The target was a plasmid stabilization protein from Fodinibius, possibly a single domain of it. Its site covered the N-terminal strand and the helices after it, part of the sheet, and a C-terminal helix rich in hydrophobic residues.

Target sequence: MVIKWTINAQENIRSIRDYLEGEKVHQDTISEVIGDIINVPARLKEHPKSGRKLPELDQENFREIFHNKYRIIYFLPEETPEIIYILNVIHGRQNIQPFLSHIWQRFLN

Starting design, an 84-residue minibinder: DEDDEYLIDSDDLNRLVANPDSAELEAFLSRARRIPYDAFFRSEPVYKAYYLLFRALFRKRGDEEALRQVDEKYQAFLARRRAQ

Predicted structure:
Amino acid sequence: MVIKWTINAQENIRSIRDYLEGEKVHQDTISEVIGDIINVPARLKEHPKSGRKLPELDQENFREIFHNKYRIIYFLPEETPEIIYILNVIHGRQNIQPFLSHIWQRFLN
Amino acid sequence: DEDDEYLIDSDDLNRLVANPDSAELEAFLSRARRIPYDAFFRSEPVYKAYYLLFRALFRKRGDEEALRQVDEKYQAFLARRRAQ
Repeated sequence: MVIKWTINAQENIRSIRDYLEGEKVHQDTISEVIGDIINVPARLKEHPKSGRKLPELDQENFREIFHNKYRIIYFLPEETPEIIYILNVIHGRQNIQPFLSHIWQRFLN
Repeated sequence: DEDDEYLIDSDDLNRLVANPDSAELEAFLSRARRIPYDAFFRSEPVYKAYYLLFRALFRKRGDEEALRQVDEKYQAFLARRRAQ
């Protein structure tokens, strides 16, 4: 079982760090938050379906794990069940739609 | 592998975070911002993931125009892959 982080998910981590810095959060706390977000998906290697289905969709293969108010959104490909893709990381109370609109514009081009 | 150029294995990312030299993690995050716009979807598995995500979203919303657009884009992507 391999977990791969998409470019979009990597950008999300950067945005979270930038946001916390803009809020004047201490660097030690920022490092801990980023480290936890990156480490938490490791448990999916043993329990790939342990996350709940993404509430914005009606699809089995789009799931999330929730950690410290962050939603870590992942995809389980039917054709390659040994690979998990981390698609996005967003704050748990954010509306996913403006974020998806940005990705949608990239997808159209 | 070309598809792996812009993906990172979670084990590799965890090693970066565990390293007390935060400069490596910062360089990694800055590199992600410099990735070409079209590279976000170059990988076939990633392209398919976002295709399925948007298809499910637009189907749930009843957005028939967006459904046609996402299907057309995916078919064009598959056609390009077969030509390679």

All structures and binding effects here were computed, and none was measured in a laboratory. Each variant was compared with the parent, the best design up to that point. Residues are the binder's unless marked as the target's.

D4E+D9E+I35E+Y51H was predicted to leave the complex about as stable as before. In the N-terminal loop, Glu4 kept the salt bridge to target Lys4, and Glu9 reached target Val2. Glu35 lost packing on target Ile7, and His51 on target Phe107, at no evident net cost. The starting design remained the parent.

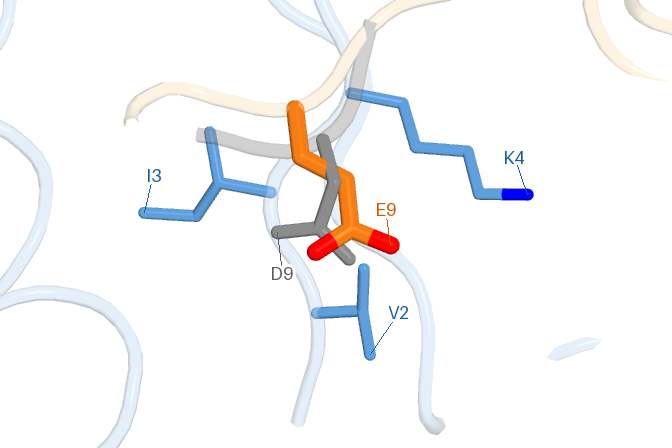
D9E beside target Val2, Ile3 and Lys4, with the old side chain gray, the new one orange and target residues blue. Throughout, dashed lines are the polar contacts of just the one model drawn; the text counts only contacts that most of the models share.

Predicted affinity for the N14R variant went up. In helix 1, Asn14 had lain against target Ile38 and Asn39. Arginine kept both, reached target Ala42 and hydrogen-bonded to target Asn39. Its long stem and polar tip probably suited this partly hydrophobic, partly polar surface. This became the parent.

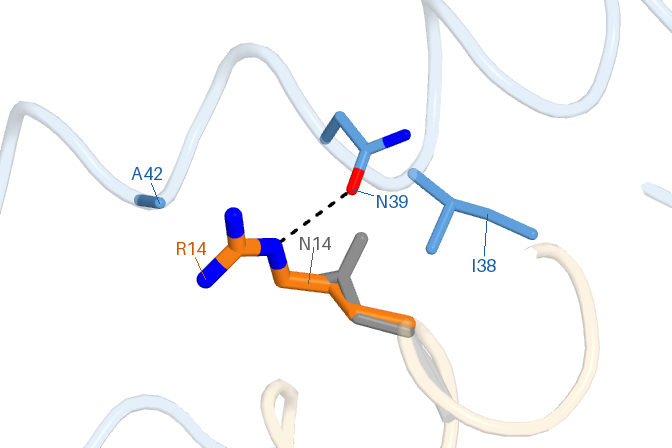
N14R with target Ile38, Asn39 and Ala42.

The computed binding change for I8L was a decrease. Leucine kept the loop's backbone hydrogen bond to target Trp5 but no longer packed against that residue, and nearby Asp4 and Ser10 lost contacts with the same target strand. The different branching may have unsettled the loop in this parent, which was retained.

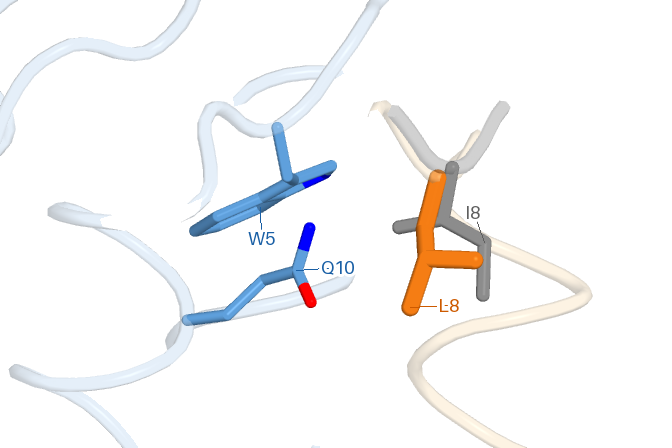
I8L with target Trp5 and Gln10.

Y37P+F40R stabilized the modelled complex. In helix 3, Pro37 gave up the tyrosine's contacts with target Arg106 and Asn109. Arg40 packed much as phenylalanine had and formed a salt bridge with target Glu11, although it sat near the like charge of target Arg106. The bridge may have outweighed the drawbacks, but neither replacement was tested alone. Both were carried forward.

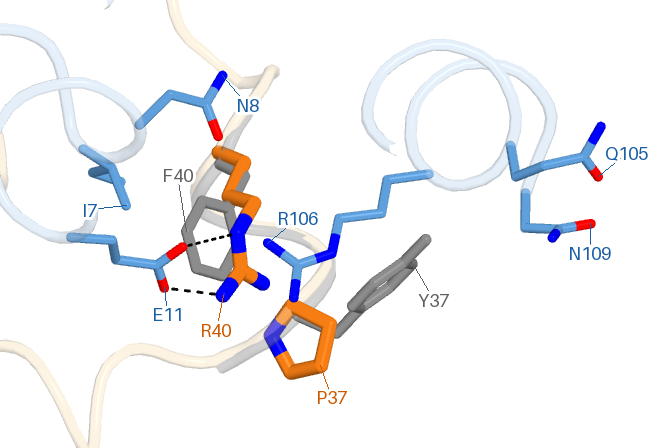
Y37P+F40R with target Ile7, Asn8, Glu11, Arg106 and Asn109.

Predicted affinity for L7Y+P45V+V46I+Q69R fell sharply. Tyr7 spread from target Thr6 onto target Trp5, Ile7 and Tyr85. In helix 4, Val45 added target Pro77 and Ile46 kept the valine's partners, while Arg69 in helix 5 moved from target Trp104 to Leu108. These mostly broader contacts did not explain the drop. The variant was discarded.

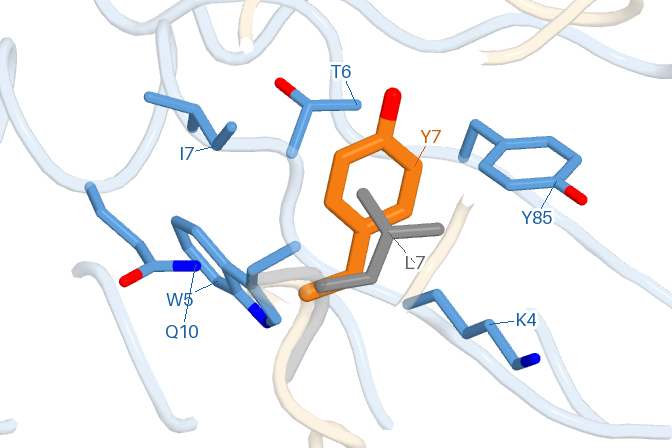
L7Y with target Trp5, Thr6, Ile7 and Tyr85.

Q69A produced essentially no computed change in binding. Shortening the side chain removed its contact with target Trp104, which suggested that this contact contributed little. The parent kept its glutamine.

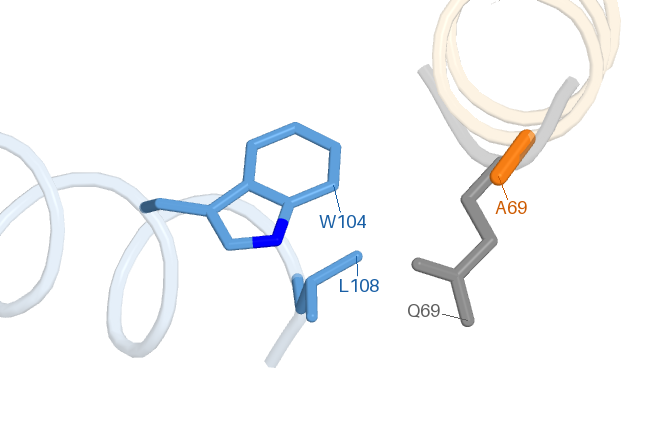
Q69A with target Trp104 and Leu108.

A56Q was predicted to destabilize the complex greatly. In helix 4, alanine had rested on target Gln59, whereas glutamine met target Leu57 in the same loop. Farther away, Arg14, Val17 and Leu29 each lost a packing partner while other contacts formed. This suggested a shift in the fit, though no clear cause, and the parent stood.

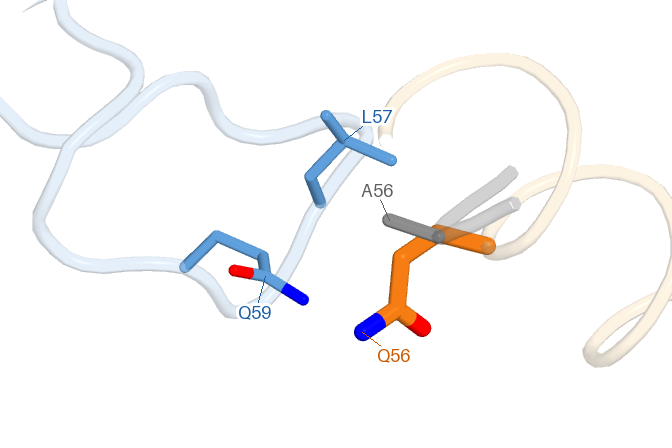
A56Q with target Leu57 and Gln59.

Predicted affinity for F28Y+V46E+L53I+F54L went far down. Tyr28 in helix 2 added a hydrogen bond to target Gln10, and Ile53 reached more hydrophobic residues. Glu46 lost target Tyr85, while Leu54 met target Leu100, Ile103, Trp104 and Phe107 with a smaller side chain. A charge at 46 or the missing ring at 54 could have been costly. None was kept.

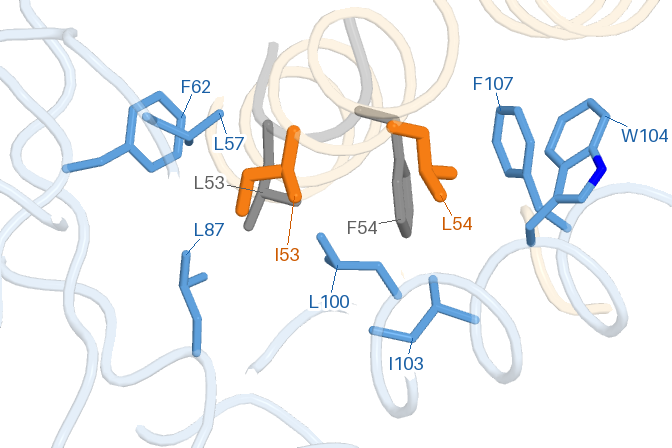
L53I+F54L with target Leu57, Phe62, Leu100, Ile103, Trp104 and Phe107.

For I8L+D9T+P45A+K60R, computed binding was roughly unchanged. Leu8 matched the contacts isoleucine made in this parent, Thr9 only grazed the target's first strand, and Ala45 still lay on target Tyr85. Arg60 hydrogen-bonded to the backbone of target Pro55 and Glu56, but Asp11 lost its salt bridge to target Lys45. The parent was retained.

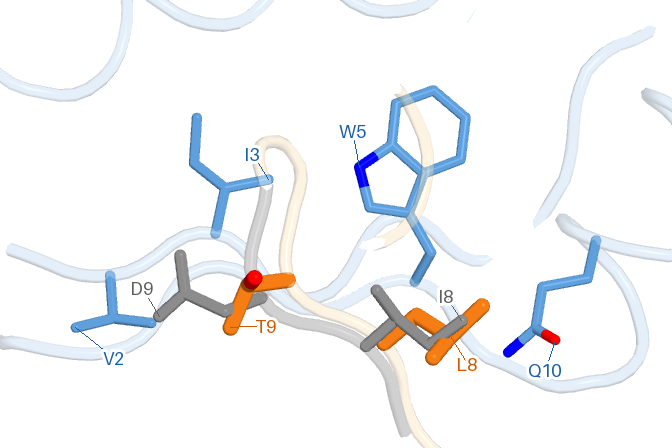
I8L+D9T with target Val2, Ile3, Trp5 and Gln10.

Y6N+L29S+R33F+A49F strongly destabilized the modelled complex. Asn6 lost the tyrosine's packing on target Ile7, and Ser29 the leucine's on target Arg17. Phe33 removed a like charge beside target Arg14, while Phe49 traded target Phe75 for Phe62 and Leu87. Lost packing or crowding against the sheet may have been responsible. The set was dropped.

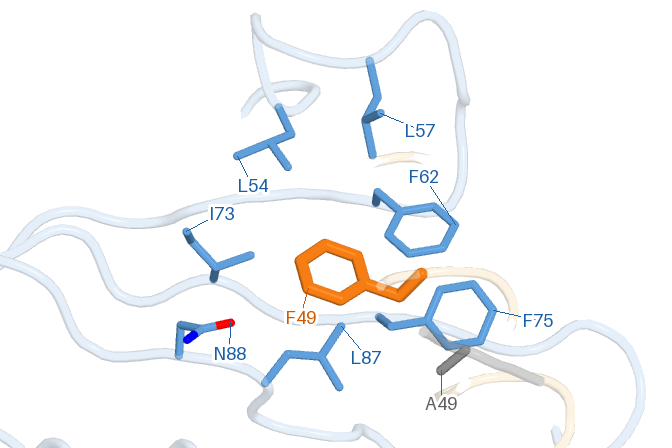
A49F with target Phe62, Phe75 and Leu87.

Predicted affinity for I8L+A32Q+Y47F+A56Q rose. Gln32 in helix 2 made a hydrogen bond to target Gln10 that alanine could not. Phe47 stayed on target Phe107, Leu8 preserved the loop's contacts, and Gln56 again met target Leu57. Asp4 and Leu7 also gained contacts with target Tyr85 and Trp5, respectively. Since I8L and A56Q had each been unfavorable alone, their effects apparently depended on context. No single replacement could be credited, and all four entered the parent.

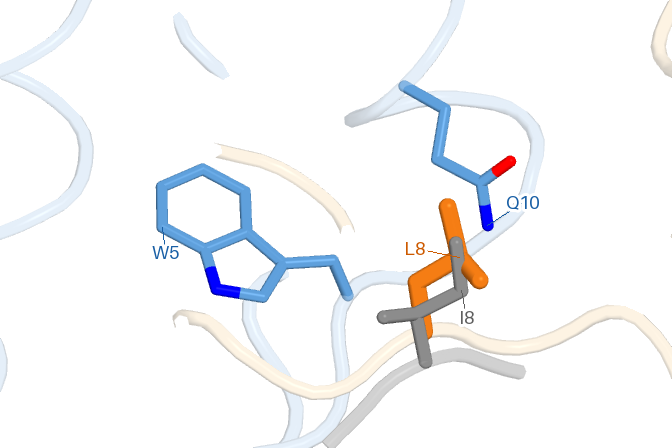
I8L with target Trp5 and Gln10.

The computed binding change for V70L was negligible. The longer side chain in helix 5 kept target Trp104 and added Phe107, perhaps to little effect because helices 3 and 4 already covered that ring. Valine was retained.

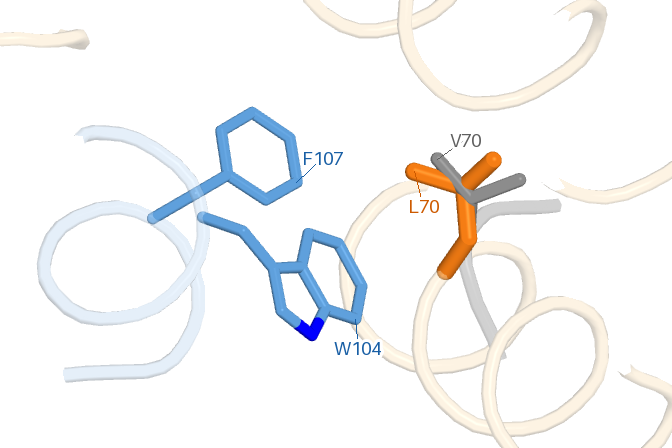
V70L with target Trp104 and Phe107.

D9T+K60R left the modelled complex about as stable as the parent's. Thr9 remained at the edge of the interface, and Arg60 hydrogen-bonded to the backbone of target Glu56. That bond may have been too exposed to water to add much. Neither was adopted.

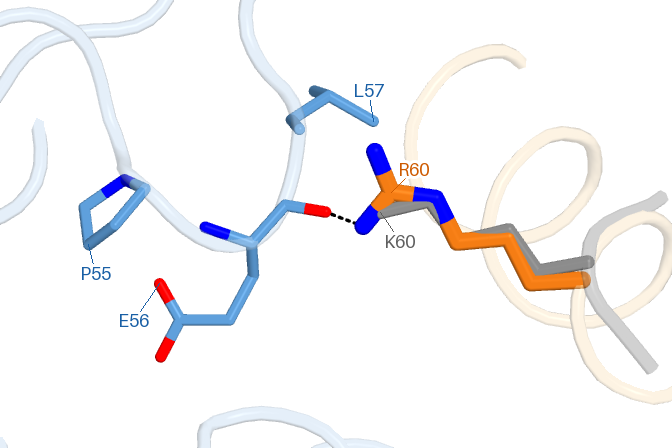
K60R with target Pro55, Glu56 and Leu57.

Predicted affinity for I35E+A66N dropped steeply. Glu35 lost target Ile7, Asn66 brought a polar group against target Trp104, and Asp4 lost its hold on target Lys4 and Tyr85. I35E had been tolerated in an earlier combination, which cast some suspicion on Asn66, though the parent had since changed. The variant was set aside.

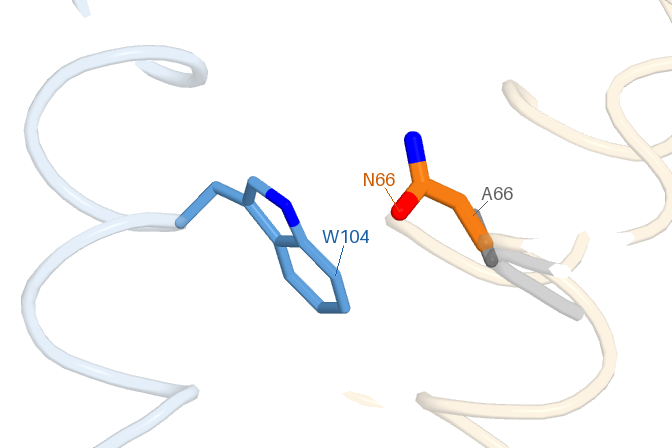
A66N with target Trp104.

For Y6G+E72A, the computed change in binding was a large decrease. Position 72 made no lasting target contact in either form. Gly6 kept the backbone hydrogen bond to target Gln10 but lost target Ile7, and Asp4 and Leu7 lost contacts too. As with Y6N, removing the ring may have weakened the loop's grip. The parent stayed.

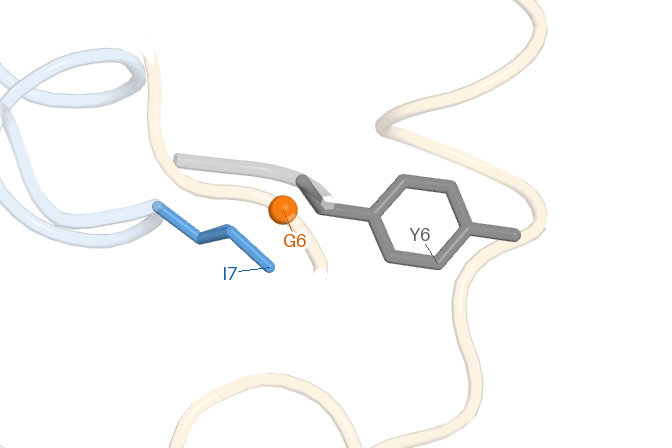
Y6G with target Ile7.

D1S+P45A was predicted to leave stability about the same. The terminal residue remained free of the target, and Ala45 packed on target Pro77 and Tyr85 as proline had, so a small nonpolar side chain seemed sufficient there. Neither was carried forward.

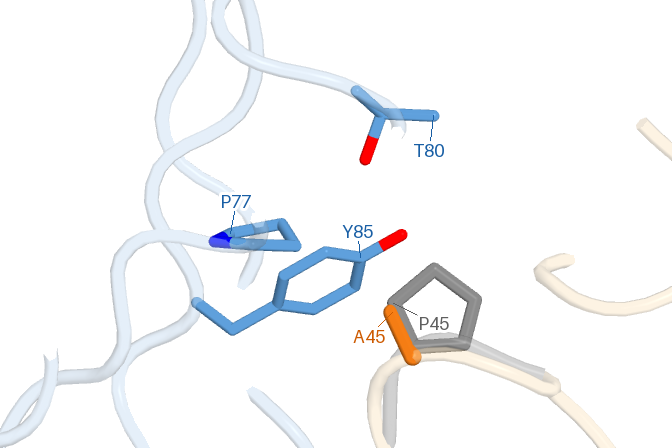
P45A with target Pro77, Thr80 and Tyr85.

Predicted affinity for the L57F variant stayed about level. In helix 4, phenylalanine met the same target Gln97 and Leu100 as leucine, so its extra bulk found no new partner. Leucine was kept.

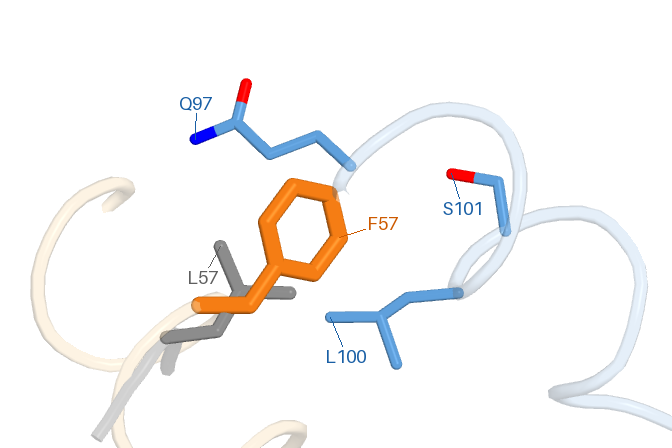
L57F with target Gln97, Leu100 and Ser101.

R14L+P20G+Q32A+A66K gave a large decrease in computed binding. Leu14 retained only target Ile38, losing the hydrogen bond to target Asn39, and Ala32 lost the one to target Gln10. Gly20 withdrew from a faint contact with target Ser31, and Lys66 lay against target Trp104. The missing hydrogen bonds were a plausible cause, though none was isolated. The parent was retained.

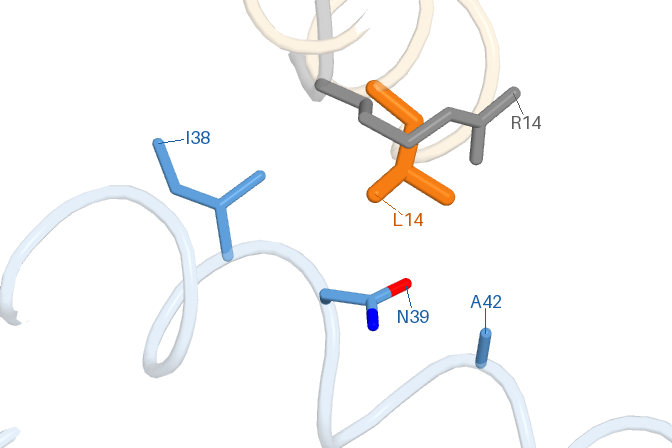
R14L with target Ile38, Asn39 and Ala42, the old binder overlaid on the new pose.

The best design overall carried I8L+N14R+A32Q+Y37P+F40R+Y47F+A56Q. It was predicted to bind far better than the start, with a confidently modelled interface.

Final design: DEDDEYLLDSDDLRRLVANPDSAELEAFLSRQRRIPPDARFRSEPVFKAYYLLFRQLFRKRGDEEALRQVDEKYQAFLARRRAQ

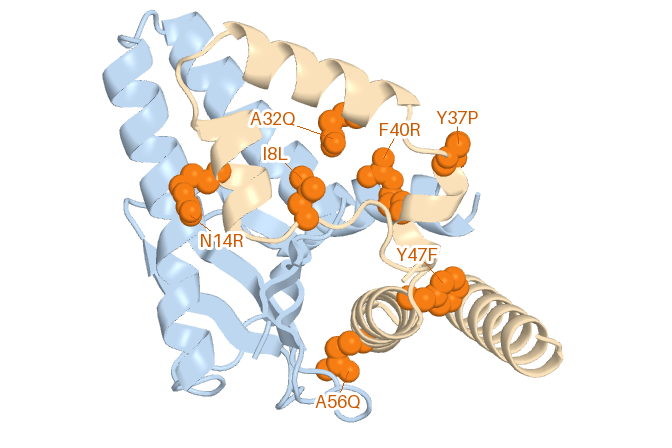
The whole final complex, with the target pale blue, the binder pale orange and side chains that differ from the start as orange spheres.

The predictions favored a hydrophobic core bordered by long polar side chains. Aromatic Phe41, Phe47, Phe54 and Phe58 covered the target's C-terminal helix around Trp104 and Phe107, while Ala49, Tyr50, Leu52 and Leu53 met its sheet, although these positions were not tested singly. The N-terminal loop paired its backbone with target Trp5 and set Tyr6 on target Ile7. Arginine at 14, bonded to target Asn39, had the clearest support. Arginine at 40 near target Glu11 and glutamine at 32 near target Gln10 were favored within combinations.

The predictions argued against shrinking Tyr6 or Phe54, charging position 46, enlarging Ala49 or placing larger polar residues at 66, though all of that evidence came from combined replacements. Positions 8 and 56 called for caution, since the same replacement fared differently in different company. Extra bulk at 57 or 70 and arginine at 60 brought no predicted gain.